Mutating a nanobody against a Caloramator ATP synthase protein

The target is the ATP synthase F1 complex delta/epsilon subunit N-terminal domain-containing protein from Caloramator: MAFKLEIYTPEQKIFEGDVESVLLNSLSGKIQILSRHATTIVGFVPGVIEIKTNKKKIEFQVFEGILDFEKNKCKIFTSFAKLVEN

The starting nanobody, numbered sequentially along its chain: EVQLVESGGGLVQAGDSLRLSCTASGRTLSTFIVAWFRQAPGKEREFVSVIKISRGTTDYADSVRGRFSISADSAKNTVYLQMNSLKPEDTAVYYCAVFSLERLGGGGPSKPKLHWGQGTQVTVSS

Co-folded model of the target and the binder:
Amino acid sequence: MAFKLEIYTPEQKIFEGDVESVLLNSLSGKIQILSRHATTIVGFVPGVIEIKTNKKKIEFQVFEGILDFEKNKCKIFTSFAKLVEN
Amino acid sequence: EVQLVESGGGLVQAGDSLRLSCTASGRTLSTFIVAWFRQAPGKEREFVSVIKISRGTTDYADSVRGRFSISADSAKNTVYLQMNSLKPEDTAVYYCAVFSLERLGGGGPSKPKLHWGQGTQVTVSS
């Protein structure tokens, strides 16, 4: 099952798409967001955000930020994000 | 345009309380997500607390949960961080940050508003 993910930096939206999961690091450990997750807001620390779609894994190196999940939509705000190339 | 001013930092003893304020000007905070982060010397900036003002939803880092409390006063356009039972480990520069999106006219992509304050020093001596 999928949900809409948007990732923002101060300058622009750097990602938009339907995804199946988002995994990120908080100070209390890794947090995974799945479809129909409860309404939540989460602070995160610098690290790699792992995004899974139906057929692939996408990773962004990010600085600190906030994840807001509501109404099956996930918005991530971070001061910096860069796609991790493999 | 949002301008942020933090205040309320200082030097205190372990076990004391402090209340930090983050006051915004230029725009009303009622539709924003406001967070506190902190950075100790030689460490990465870390999340402390966040509030989505329109929803009243909050979160806290585990290291401060139960000791710190975030709140908003929309009439004063201000977000507070009440810090109780302070420990030497809480020593850091504390930053407030505002996260929001504004829609551009014509239904185009939203423009993010991510603003950081200049920070206020909190020092907790043992």

All structures and binding outcomes here are computational predictions, and none has been measured.

What happens with nanobody mutations D59L and L101D, given that D59 touches target I41 and L101 lies against target Y8, K75 and F77? Predicted binding is weaker, and no reliable pose emerges. A charge beside aromatic rings may be costly, though either mutation could be responsible.

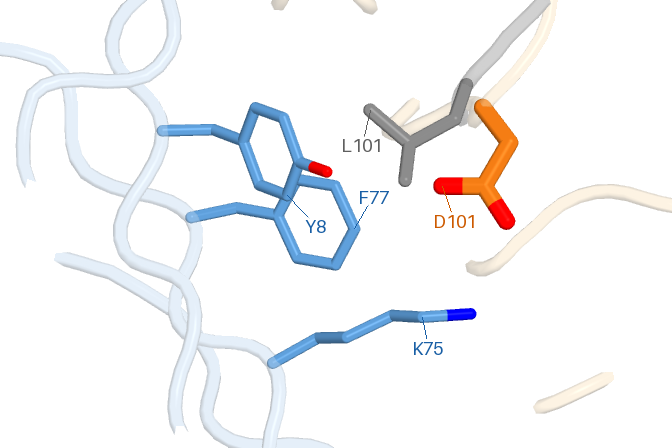
L101D overlaid on the earlier pose near target Y8, K75 and F77, with the old side chain gray, the new orange and target residues blue. The close-ups each come from a single predicted structure, whose polar contacts are dashed; the discussion ignores those that don't recur across predictions.

What about L101V with P112L in CDR3, where the proline touches target Y8 and Q12? This candidate ranks far higher and becomes the baseline. V101 keeps target Y8 and F77, while L112 meets target Y8, T9, P10, F77 and T78 and forms a backbone hydrogen bond with T9. Leucine probably helps by filling this patch and supplying the backbone NH that proline lacks.

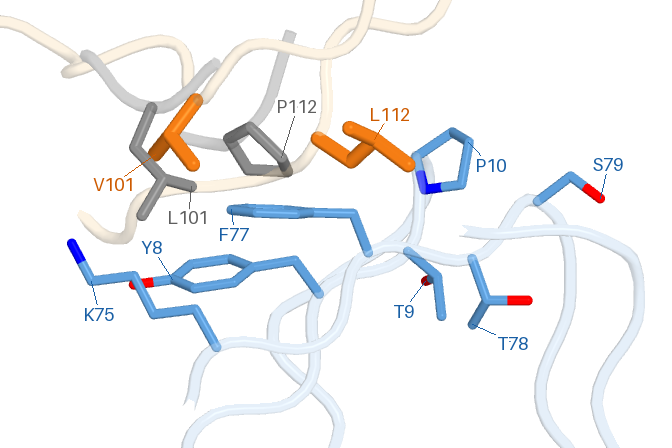
P112L and L101V near target Y8, T9, P10 and F77.

Binder D59 now touches target I41 and V42 and hydrogen-bonds to the G43 backbone, while binder F99 covers target G65, I66 and F77. How do D59R and F99L fare? They are expected to reduce affinity sharply, and the pose is uncertain. Charge reversal or a smaller hydrophobic side chain could be responsible.

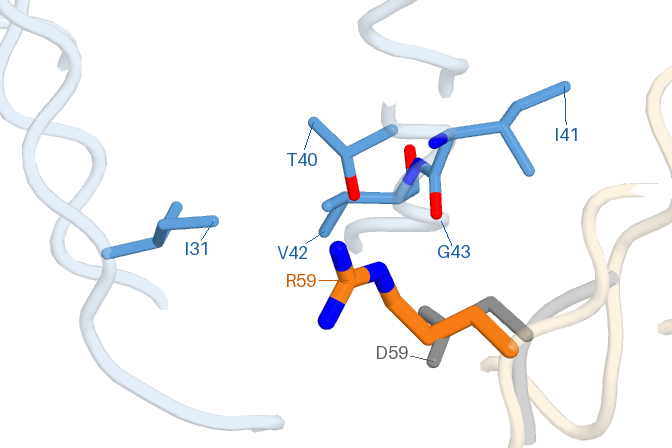
D59R overlaid on the earlier pose near target I41, V42 and G43.

In CDR2, I51 grazes target I41, and K52 forms salt bridges with target D68 and E70. What follows from I51V, K52M and F99M? Predicted binding is much weaker, with no dependable pose. Methionine supplies neither lysine's charge nor phenylalanine's ring, and either loss may matter.

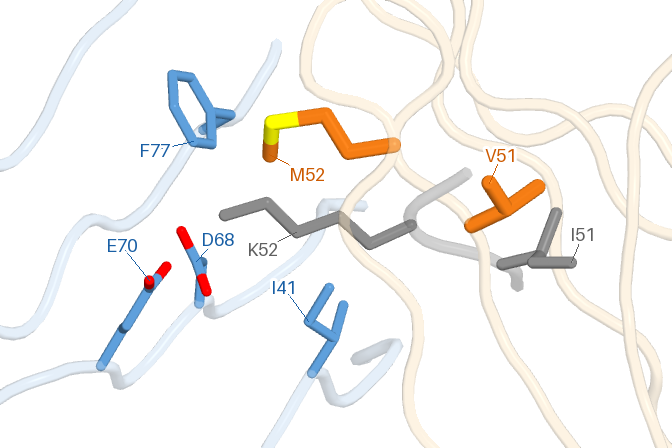
K52M and I51V near target I41, D68 and E70.

How about I53V, which replaces a residue without lasting target contact, and S110L, whose serine brushes target Y8 and K13? The ranking is about the same, so the baseline stays. L110 rests on target Y8, apparently adding little.

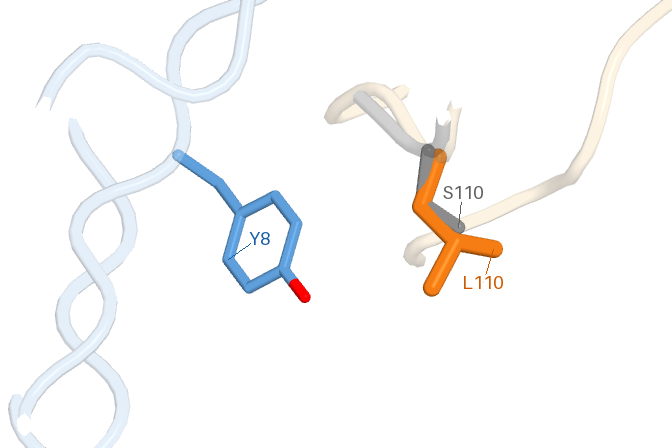
S110L beside target Y8.

Binder V101 touches target Y8 and F77, K111 meets target P10, E11 and Q12, and L114 meets target S79. What do V101L, K111R and L114I do? They are expected to enhance affinity, and all join the baseline. L101 and I114 keep the same partners, while R111 keeps only target P10. Elsewhere, binder F47 gains target L27 and I66, and binder D62 hydrogen-bonds to target S28, but binder R45 loses its salt bridge to target E64. The overall fit may improve, though no single mutation can be credited.

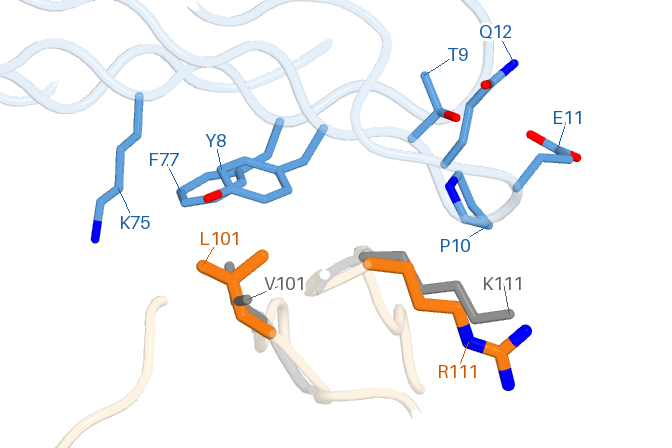
K111R and V101L near target Y8, P10 and F77.

Neither L104 nor P109 in CDR3 contacts the target consistently, so what comes of L104V and P109E? Predicted binding is essentially unchanged, and neither is kept. E109 only skims target K13, probably too lightly for their opposite charges to help.

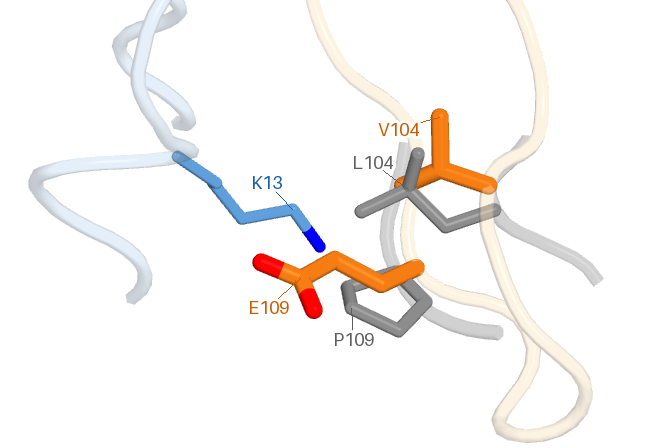
P109E and L104V with target K13.

What if P109E and S110L accompany T57L, whose threonine grazes target I41? The candidate ranks lower. L57 lies against target T39, T40 and I41, but binder R55 loses its bonds to target T40 and D68. The added bulk may displace that arginine.

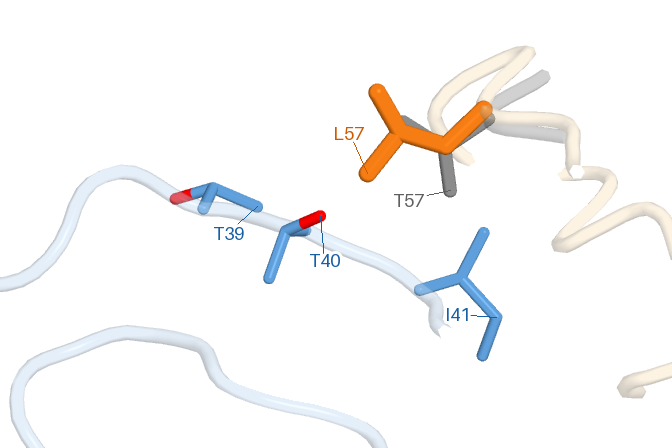
T57L beside target T39, T40 and I41.

With binder L101 against target Y8 and F77, and R111 against target P10, how do L101F and R111L compare? Predicted binding is far weaker. F101 keeps the same partners, L111 hardly reaches target P10, and binder F47 loses target L27 and I66. The larger ring or the lost arginine may disturb how the nanobody sits.

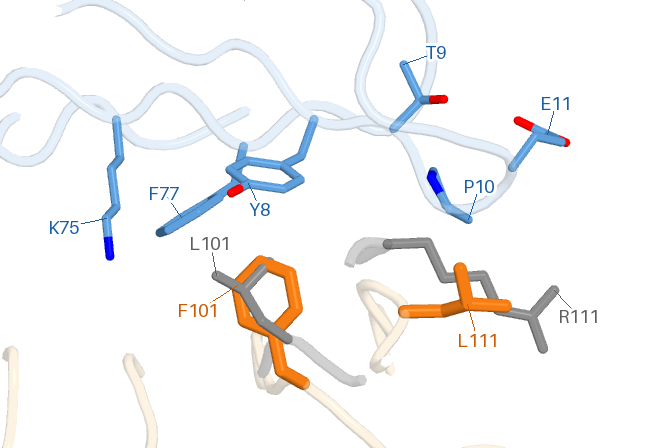
L101F and R111L near target Y8, P10 and F77.

In CDR2, R55 touches target T39, hydrogen-bonds to the T40 backbone and forms salt bridges with D68 and E70. What happens when R55K accompanies the reversion L112P? This pair ranks far lower. K55 keeps the bridge to target E70 but sits near the like-charged target K71, and P112 loses target T9, F77 and T78. Both sites probably contribute.

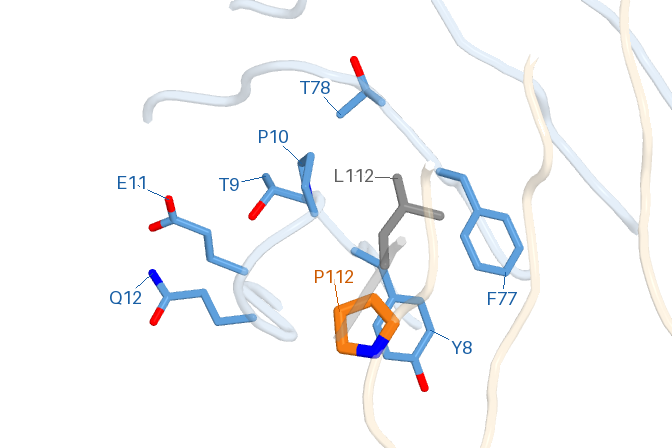
L112P near target Y8, T9, P10 and F77.

What of R55G, L112Y and I114R, at binder positions facing the target's acidic pair, aromatic patch and S79 respectively? A large reduction in affinity is expected. Y112 keeps leucine's neighbors and hydrogen-bonds to the backbone of target T78 and S79 instead of T9, while R114 pairs with target E64. G55 has no lasting contact, a loss that may outweigh these gains.

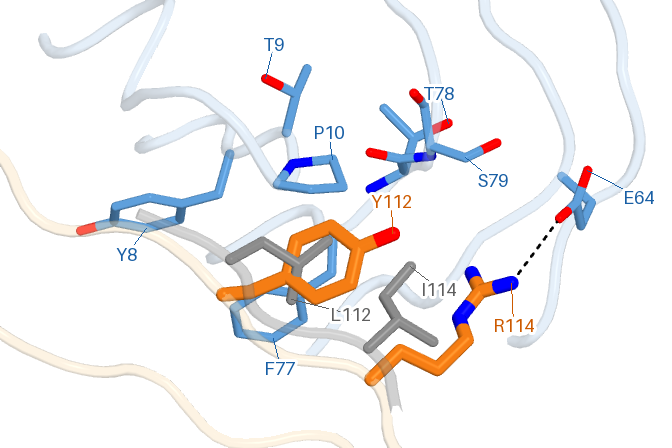
L112Y and I114R near target Y8, E64, T78 and S79.

Binder K52 pairs with target D68 and E70, and D59 holds target V42 and G43. How do K52R and D59T fare alongside L101F? Predicted binding is much weaker. R52 retains the salt bridges and F101 its aromatic partners, but T59 moves to target I41 and the pose shifts. Preserving charge pairs seems insufficient when the geometry changes.

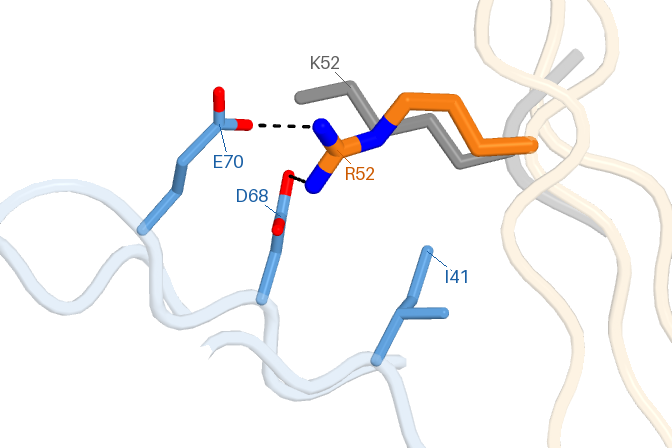
K52R near target I41, D68 and E70.

What results from R55V, R111N and I114N, which replace residues touching the target's acidic pair, P10 and S79 respectively? The candidate ranks far lower. V55 only brushes target E70, N111 loses contact, and N114 reaches target P10 and the T78 backbone. The pose shifts and binder L112 loses its bond to target T9, suggesting that both loops lose their grip.

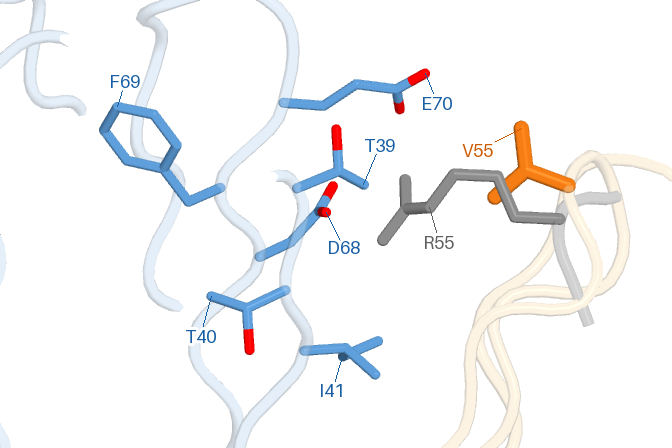
R55V near target T40, D68 and E70.

Suppose R55K comes with S110G and I114L, where the serine grazes target Y8 and K13 and the isoleucine touches target S79. What then? Predicted binding is weaker. G110 and L114 make only glancing contacts, and K55 holds target E70 without D68 or T40. Lysine probably cannot span the partners that arginine's broad guanidinium group reaches.

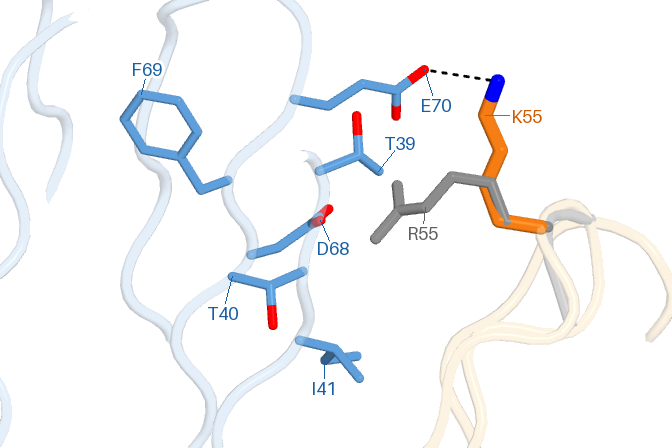
R55K near target T40, D68 and E70.

How does R55T, at the target's acidic pair, combine with L101Y, at its aromatic patch? Together they are expected to reduce affinity greatly. Y101 keeps its neighbors and adds a hydrogen bond to target Y8, but T55 scarcely reaches target E70. The new bond likely cannot repay the lost salt bridges.

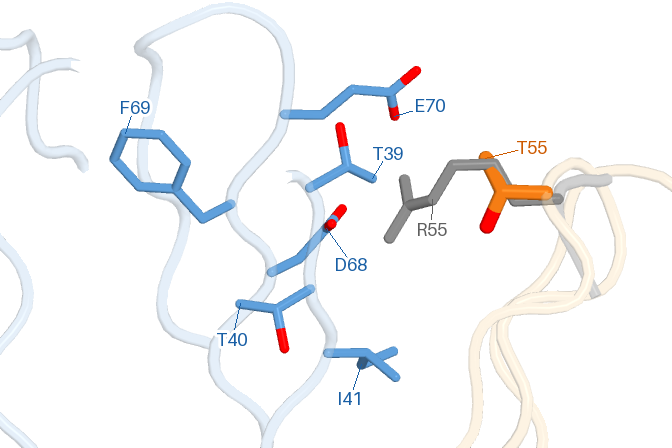
R55T near target T39, D68 and E70.

Binder F99 rests on target I66 in the baseline. What if F99V joins R55Y and D59L, replacing partners of the target's acidic pair and G43 backbone? Predicted binding is far weaker, and the nanobody cannot be placed reliably. Lost polar bonds and reduced packing are plausible causes, with no contacts to confirm them.

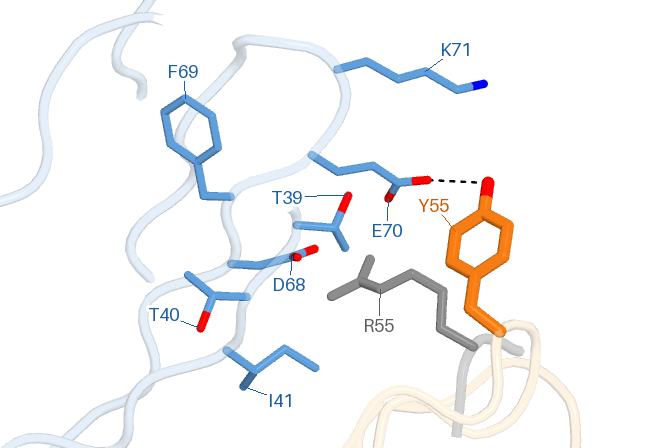
R55Y near target T40, D68, E70 and K71.

And if R55Y instead accompanies T57Y, whose threonine lightly touches target I41? This candidate ranks much lower. Y55 hydrogen-bonds to target E70 and Y57 lies on target T39, but neutral tyrosine seems a poor substitute for arginine beside acidic residues.

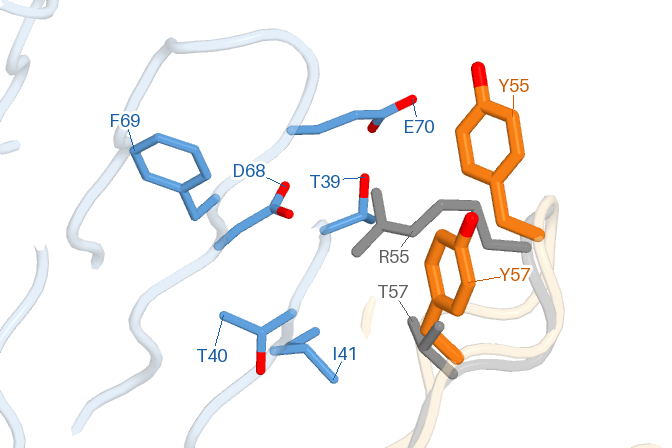
R55Y and T57Y near target T39, D68 and E70.

What do K52R and L112D do, with the lysine facing target D68 and E70 and the leucine nestled among target Y8, P10 and F77? They are expected to reduce affinity steeply, and no trustworthy pose results. Burying aspartate in a hydrophobic patch is a likely penalty, although K52R may contribute.

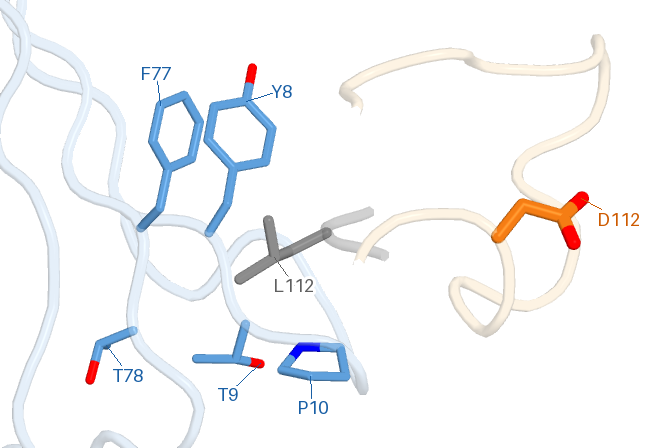
L112D overlaid on the earlier pose near target Y8, P10 and F77.

How do D59A and L101F fare, with the aspartate at target V42 and G43 and the leucine at target Y8 and F77? The pair ranks lower. A59 touches target I41, F101 keeps its aromatic neighbors, and binder F47 loses target L27 and I66. That loss recurs in every L101F candidate, hinting that the ring alters the fit, though the missing bond to target G43 may also matter.

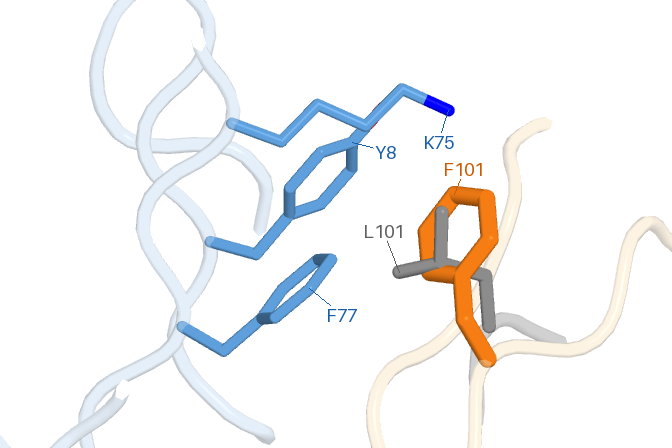
L101F near target Y8, K75 and F77.

The best design overall is the sixth candidate, which ranks far higher than the start and has a confidently predicted interface. With L101 restored, its net mutations are K111R, P112L and L114I: EVQLVESGGGLVQAGDSLRLSCTASGRTLSTFIVAWFRQAPGKEREFVSVIKISRGTTDYADSVRGRFSISADSAKNTVYLQMNSLKPEDTAVYYCAVFSLERLGGGGPSRLKIHWGQGTQVTVSS

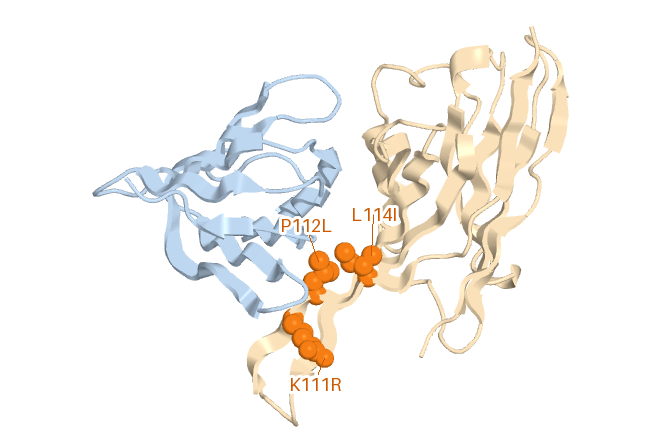
The final complex, with the target pale blue, the binder pale orange and side chains that differ from the start as orange spheres.

The predictions favor leucine at binder position 112, filling the target patch around Y8, P10 and F77 and bonding backbone to backbone with T9. They also favor a medium aliphatic side chain at binder position 101, with R111 and I114 supported only as part of a combination. In CDR2, they favor K52 and R55 against target D68 and E70, and D59 at the backbone of target G43. Hydrophobic binder residues I33, F47, V50 and F99 cover the target surface around I41 and I66.

Because mutations always come in groups, individual preferences remain inferences. The predictions argue against replacing binder K52, R55, D59 or F99, against proline or aspartate at 112, and against aspartate or aromatic rings at 101. Extra bulk at 57 also accompanies weaker predicted binding, and new contacts never make up for disrupting the bonds of binder R55 in these candidates.